Mutating a minibinder against TonB

The target, the energy transducer TonB from Betaproteobacteria: MPAQTRAPAVVAEAAPQTVPAVAATASVAPAEAAPPVRPQGDVLAAYRQHLTELFARGYEYPRIAALRGWEGEVRLRLKVARRGNLLGIALDRSSGFDVLDQHAQSLLSSYGDLPPLPEALEASEIQVIVPINYKLRKTT

The starting binder, a 90-residue minibinder: SRKMEILEEIMDIYEDELSKHMPERSRNRIMSRNLSRLMQLSERELERYRRNLLRIYRSGNFRRFVEFLAEFSRRQGNEEFAEELMAALQ

Predicted structure:
């Protein structure tokens, strides 16, 4: 009887049978030639790390906060579209100092377009949490 | 700049007076929150603020000091923080 009449979702089972060596053989060869597929979580994590490193460069520490030794980590939730346009910025976690939180938001707002989402990432827009770490270094 | 010098003086007064009455975490929170709004004032507005703050600070009246900080927070639209400051007078 025609295999075409087998309901795809019926699934009973499977599967079974026509698990056929022939079909398996064919699928094996193409599968081995298929391009690598990266898990979406890995692609997203790499993009987030890229943003984190991008924002760690060259930011200017607010002078009054530096003079008072105020440090902390600001976590910002960013909404980013496929082409890198920043759709929104929200404070995900405060550093404990409003002046640092506001500085971080201003830094990102003034940045312009971010890097485009990686082509391997399937979403057309994402939300990502990016930390900005305010830590003072001694110069000696 | 002149504005930054005035802001630093205001923060010195905040730190000195608040340190006498509350732990570092509470003091820093108050200072950082009001600093964010003070940075938006003009130089003339900051000079006036500093003058009034100094007068109150020199009087030694902590209740008036906190009331002054709370009034500023309230005028900047931060009613919840102003209420928090007034509660600290207990």

The site on TonB combines helical residues (R63, I64, L67, R68, D98, V99 and Q102) with loop residues (W70, S95, G96 and F97). At the start, the binder's first helix lies against the target's R63, I64, L67 and R68, while its second reaches across to W70, F97, D98 and V99. Every structure here, and every gain, loss or tie, is estimated by computation rather than measured. Each design is made from, and compared with, the best one so far, called the parent.

1. What happens with M11Q, in the binder's first helix? The design scores far below the parent, and the starting sequence stays. M11 only grazes the target's I64 and R68, yet with glutamine there is no reliable model of the complex. Glutamine is similar in length but ends in a polar amide, so a plausible inference is that this spot beside I64 needs a greasy side chain.

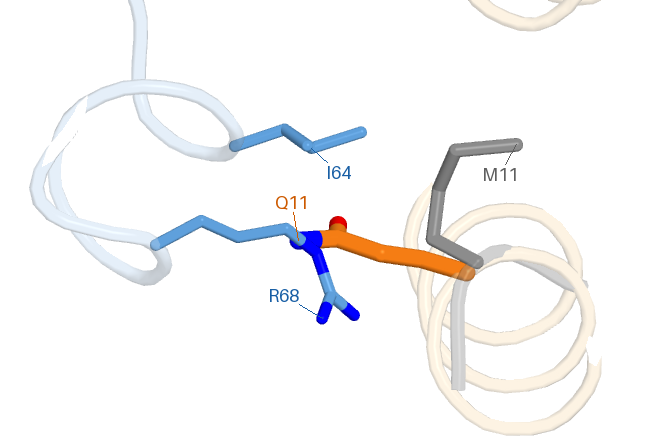
M11Q laid onto the parent's pose near the target's I64 and R68, with the old side chain gray, the new one orange and target residues blue, as in all the close-ups. Here and below, any dashes link polar atoms that lie close in one sampled model; the text counts only contacts that most of the models share.

2. How do R33F and Q40L, both in the second helix, fare together? The pair scores above the parent and is carried forward. R33 lies against the target's D98 and forms a salt bridge with it; F33 keeps only the packing. The acid finds other partners, a hydrogen bond from binder S36 and a salt bridge from binder R37, which may make up for the loss. Neither Q40 nor L40 touches the target consistently, and this design alone cannot divide the credit.

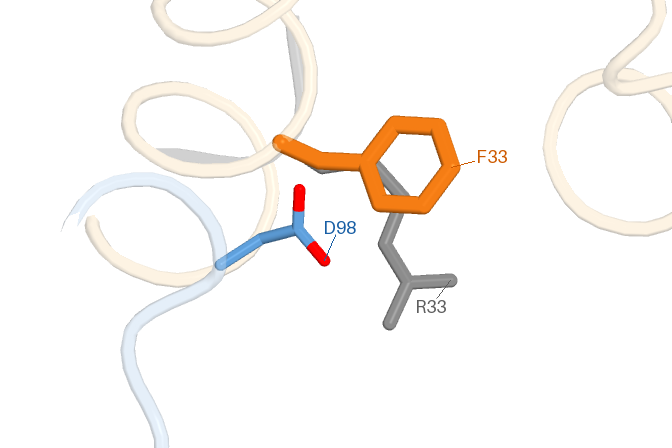
R33F beside the target's D98.

3. What does L35K do in the second helix? It scores far below the parent and is dropped. L35 rests on the target's I64 and V99, and the lysine version has no dependable placement on TonB. Those hydrocarbon side chains offer nothing to an ammonium group, which probably pays heavily for losing its water between them.

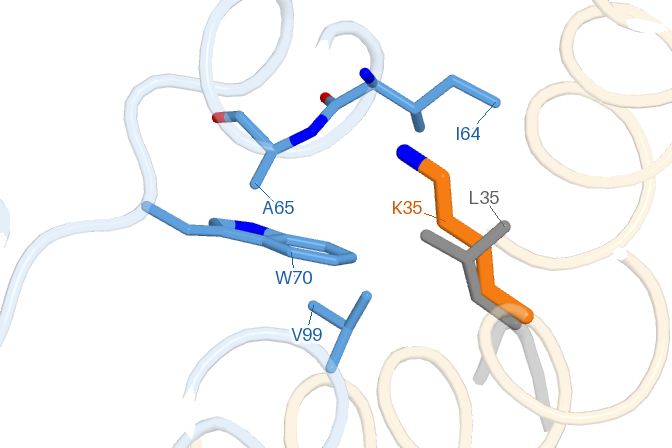
L35K laid onto the parent's pose, with the target's I64, A65, W70 and V99.

4. Where does M31I, also in the second helix, leave the design? It lands far below the parent, which is kept. M31 lies against the target's R68 and W70, whereas the isoleucine design cannot be placed with confidence. Both residues are hydrophobic, so shape is the likelier cause: methionine is long and flexible enough to drape over a tryptophan ring, while isoleucine is shorter and branches close to the backbone.

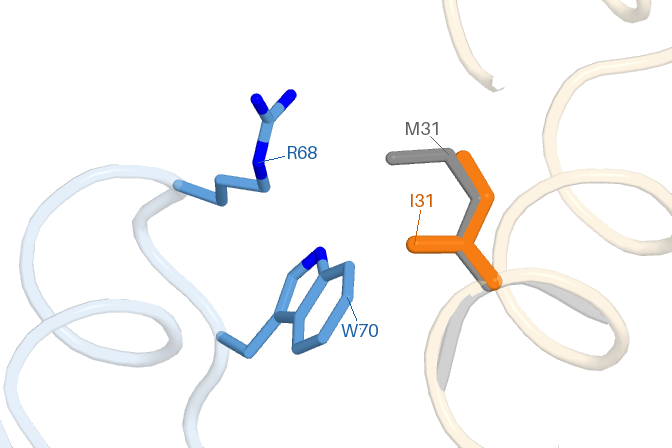
M31I laid onto the parent's pose, with the target's R68 and W70.

5. What follows from E15S in the first helix combined with F33D in the second? The design scores far below the parent, and neither mutation is kept. In the parent, E15 forms a salt bridge with the target's R68 and F33 leans on its D98; the mutant yields no trustworthy complex. Serine gives up a charge pair, and aspartate puts one acid next to another. Either could be responsible, or both.

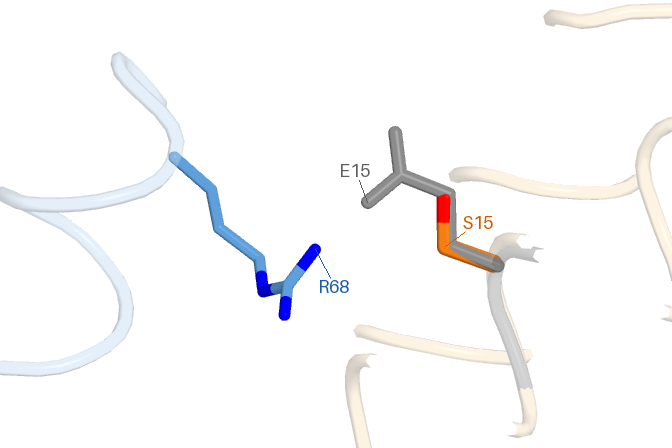
E15S laid onto the parent's pose, with the target's R68.

6. What about L41M, in the loop after the second helix? This design scores above the parent and replaces it. Neither side chain has a lasting contact with TonB, so the effect is presumably indirect. Binder R29 now touches the target's G96 and hydrogen-bonds to its backbone. At the target's D98, binder S36 trades its hydrogen bond for packing, and the R37 salt bridge disappears. The second helix may be settling a little differently.

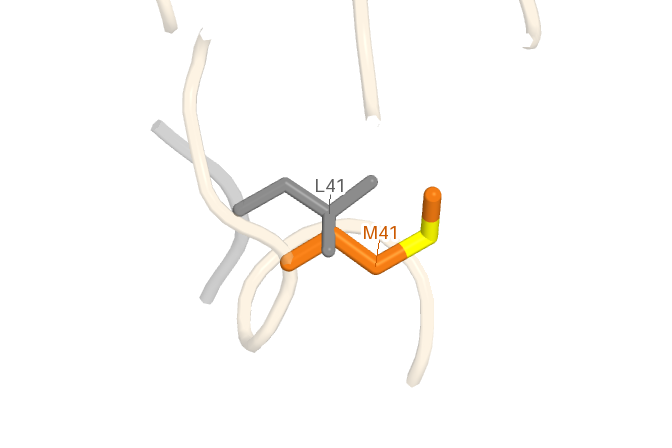
L41M, with no target residue close enough to be drawn.

7. How does E8S fare in the first helix? It scores below the parent and is set aside. E8 forms a salt bridge with the target's R63 and lies against I64, while the short, neutral serine merely brushes I64. Binder N28 also loses its hydrogen bond to the target's W70. New packing by binder E15 and S36 apparently cannot compensate, suggesting that glutamate's charge and reach are both useful here.

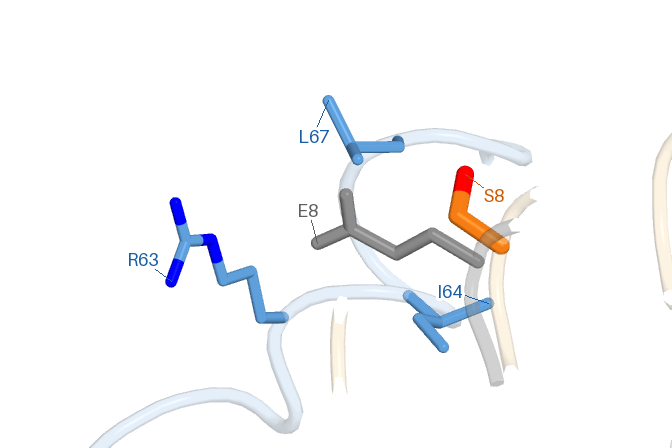
E8S with the target's R63, I64 and L67.

8. What comes of N28Q in the second helix? The design scores level with the parent, so N28 stays. Asparagine hydrogen-bonds to the target's W70 and nestles against W70 and F97. Glutamine, one carbon longer, keeps the bond but loses that packing, while binder S36 picks up the target's V99. The shared amide may be what counts, with some latitude in length.

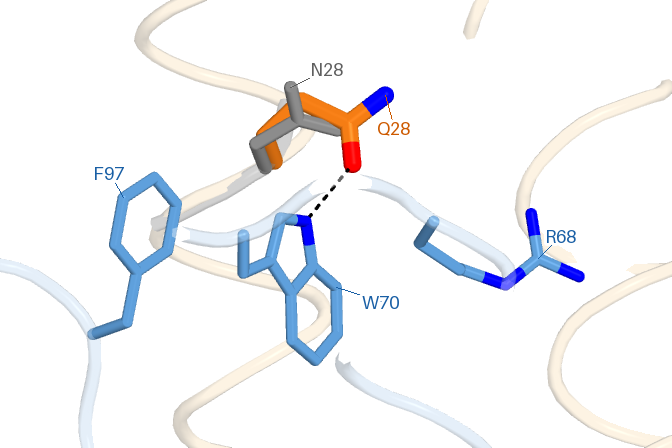
N28Q with the target's R68, W70 and F97.

9. What is the effect of F81Y, in the fifth helix? It scores above the parent, and Y81 is carried forward. Both rings only skim the target's D98, so direct contact does not explain the gain. Elsewhere, binder M11 gains packing on the target's L67, E15 settles against R68, and N28 hydrogen-bonds to R68. In exchange, binder D12 loses its salt bridge to R68, and E8 and L35 come away from I64. The added hydroxyl may subtly change how the binder sits.

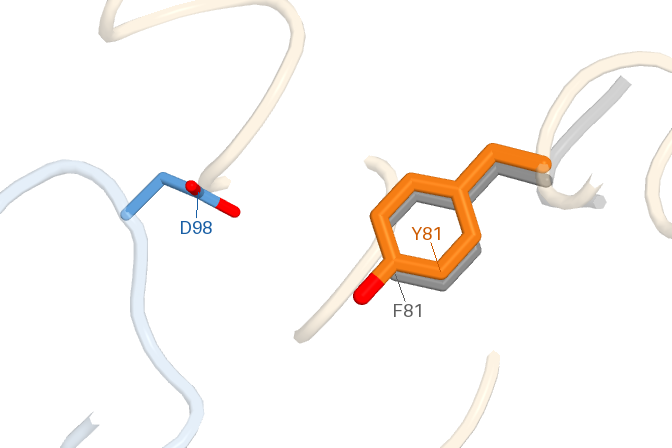
F81Y near the target's D98.

10. And Y81I at the same position? This one scores far below the parent, and tyrosine remains. The light touch on the target's D98 vanishes. Binder M4, E8 and M11 lose packing on the target's R63, L67 and I64 respectively, although some contacts return, including the D12 salt bridge. Since phenylalanine and tyrosine both give designs that hold the lead, an aromatic ring here may help support the binding helices.

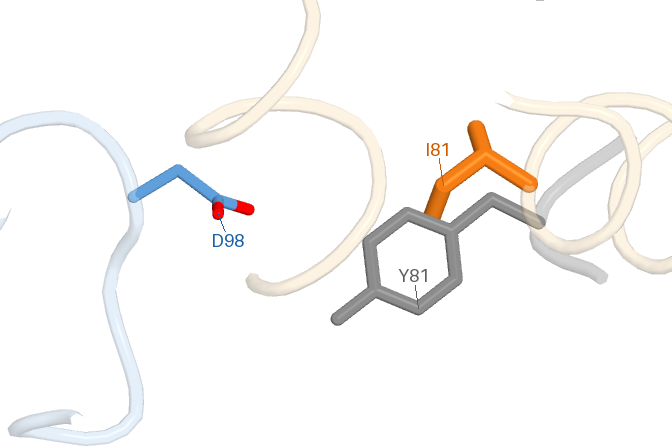
Y81I near the target's D98.

11. How does M11I compare, back in the first helix? It scores below the parent and is not kept. In this parent M11 spans the target's I64, L67 and R68, but isoleucine reaches only I64. Binder L7 gains contact with I64, while E15 loses its packing on R68. Taken with M11Q, this suggests the position needs both length and nonpolar character, each substitute supplying just one.

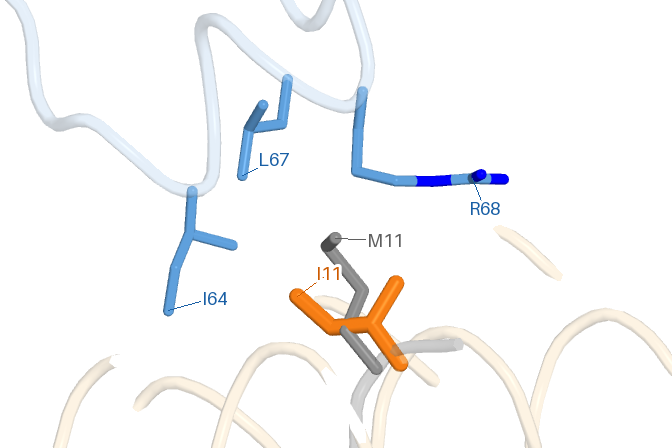
M11I with the target's I64, L67 and R68.

12. What does R29Q do in the second helix? The design falls below the parent, so arginine stays. R29 lies against the target's G96 and hydrogen-bonds to its backbone, whereas Q29 makes only glancing contact with G96 and D98. Binder M11 also slips off the target's I64 and L67, though L35 gains packing. Glycine leaves its backbone accessible, and the longer arginine seems better able to reach it.

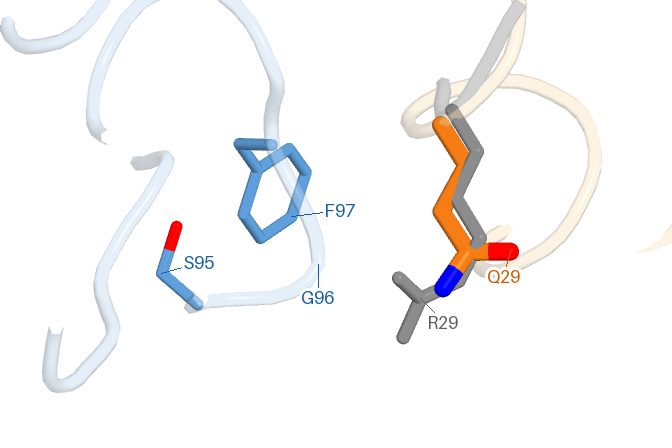
R29Q with the target's S95, G96 and F97.

13. Where does S32A, in the middle of the second helix, come out? It scores below the parent and is discarded. Serine fits against the target's W70 and F97 and hydrogen-bonds to the backbone of D98 and V99. Alanine preserves the fit but has no hydroxyl for those bonds, the likeliest reason for the drop. Backbone NH groups at the start of a helix lack partners within it, and serine is well suited to capping them.

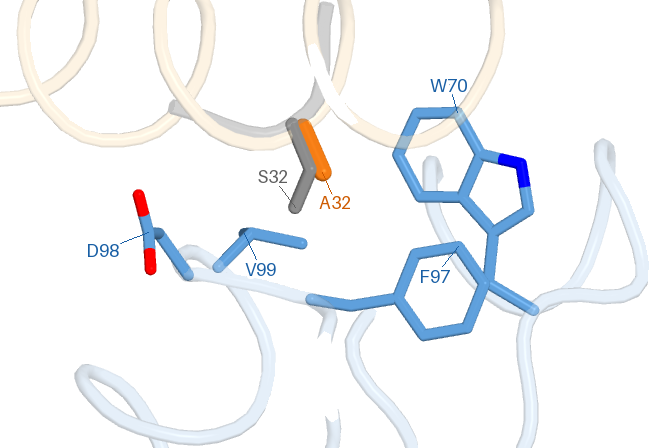
S32A with the target's W70, F97, D98 and V99.

14. What happens with F33Y in the second helix? It scores far below the parent, which keeps F33. Both rings lie against the target's D98, so the local contacts do not account for so large a fall. Farther off, binder M11 loses the target's L67, and R68 loses its packing with E15 and its hydrogen bond with N28. The hydroxyl's polarity or bulk may disturb how the helices sit.

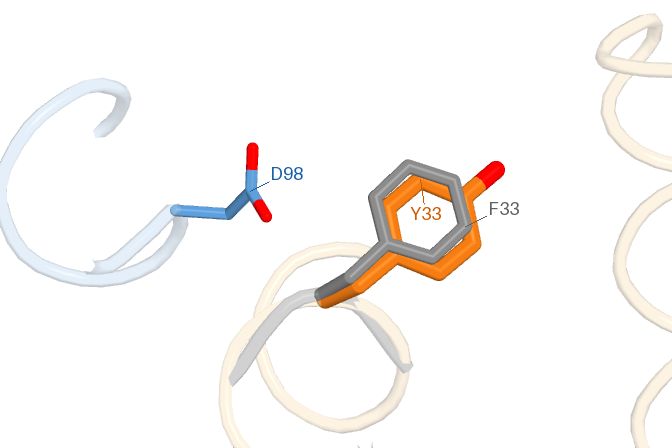
F33Y beside the target's D98.

15. How does M39I fare, late in the second helix? The score is about even with the parent's, and M39 is retained. Methionine rests on the target's I64 and V99, while isoleucine just brushes V99 and Q102. The thinner contact has no clear cost, so this position appears less particular about shape than binder positions 11 and 31.

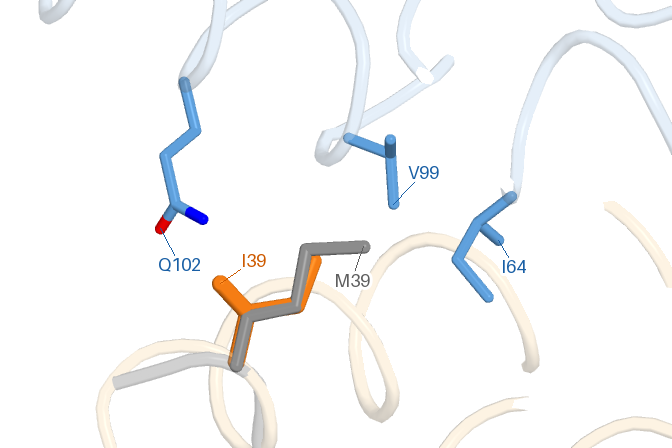
M39I with the target's I64, V99 and Q102.

16. What about L40Q, which restores the starting residue? It scores below the parent, and leucine stays. L40 by now packs against the target's Q102, a contact glutamine does not maintain. The same contacts of binder M11, E15 and N28 are lost as with F33Y. This isolates one mutation from design 2 and supports leucine in the present parent, perhaps because it covers the nonpolar stem of Q102 and favors a helix.

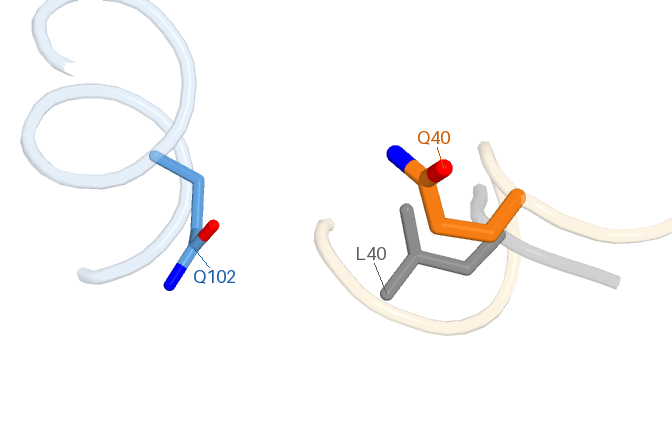
L40Q near the target's Q102.

17. What does F33R, the other reversal of design 2, give? The design scores far below the parent and is dropped. Arginine keeps the packing on the target's D98 and restores the salt bridge, but binder M11, E15 and N28 again lose contacts with the target's L67 and R68. Every polar or charged replacement for F33 scores lower (aspartate only alongside E15S), which suggests that a plain nonpolar ring suits this spot better than a charge partner does.

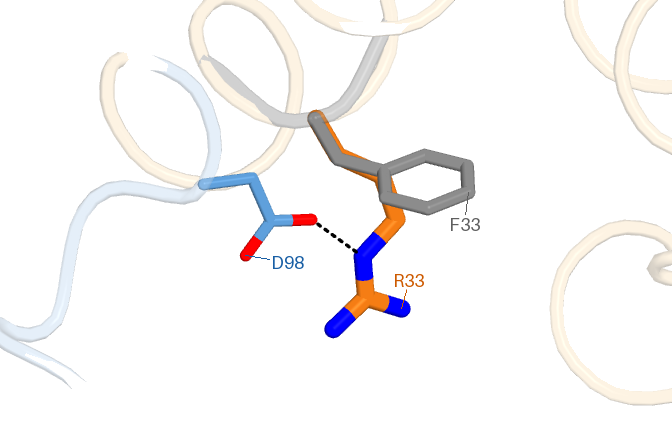
F33R beside the target's D98.

The best design overall is design 9, carrying R33F, Q40L, L41M and F81Y. It scores far above the start, and its interface is predicted with confidence.

Its sequence: SRKMEILEEIMDIYEDELSKHMPERSRNRIMSFNLSRLMLMSERELERYRRNLLRIYRSGNFRRFVEFLAEFSRRQGNEEYAEELMAALQ

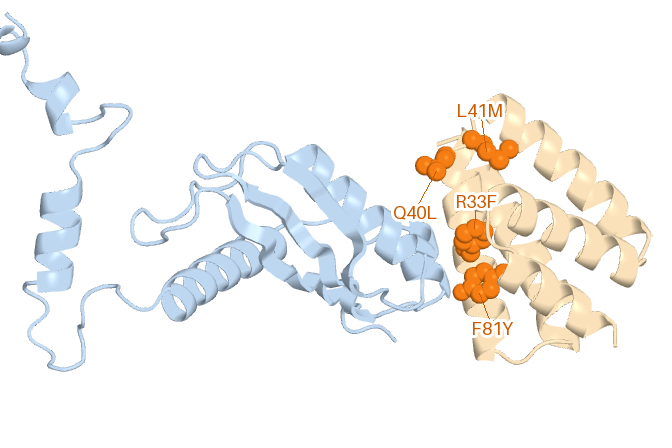
The whole final complex, with the target pale blue, the binder pale orange and the side chains that differ from the start as orange spheres.

Against TonB, the predictions favor nonpolar cover for the target's I64, L67, W70 and V99, supplied by binder M4, M11, M31 and M39. Positions 11 and 31 prefer long, flexible methionine, while 39 also accepts isoleucine. The target's R63 and R68 pair with binder glutamates at 8 and 15, though position 15 is never tested alone. Along the target's loop and the adjoining helix, the predictions favor an amide at binder position 28 for W70, arginine at 29 for the G96 backbone, and serine at 32 for the backbone of D98 and V99. Phenylalanine at 33 lies against D98, and leucine at 40 against Q102. Binder M41 and Y81 appear to help indirectly.

The predictions disfavor glutamine at binder position 11, lysine at 35, isoleucine at 11, 31 or 81, and polar or charged groups at 33. They also caution against choosing a design for one salt bridge: both R33 with the target's D98 and D12 with its R68 reappear in designs that score below the parent.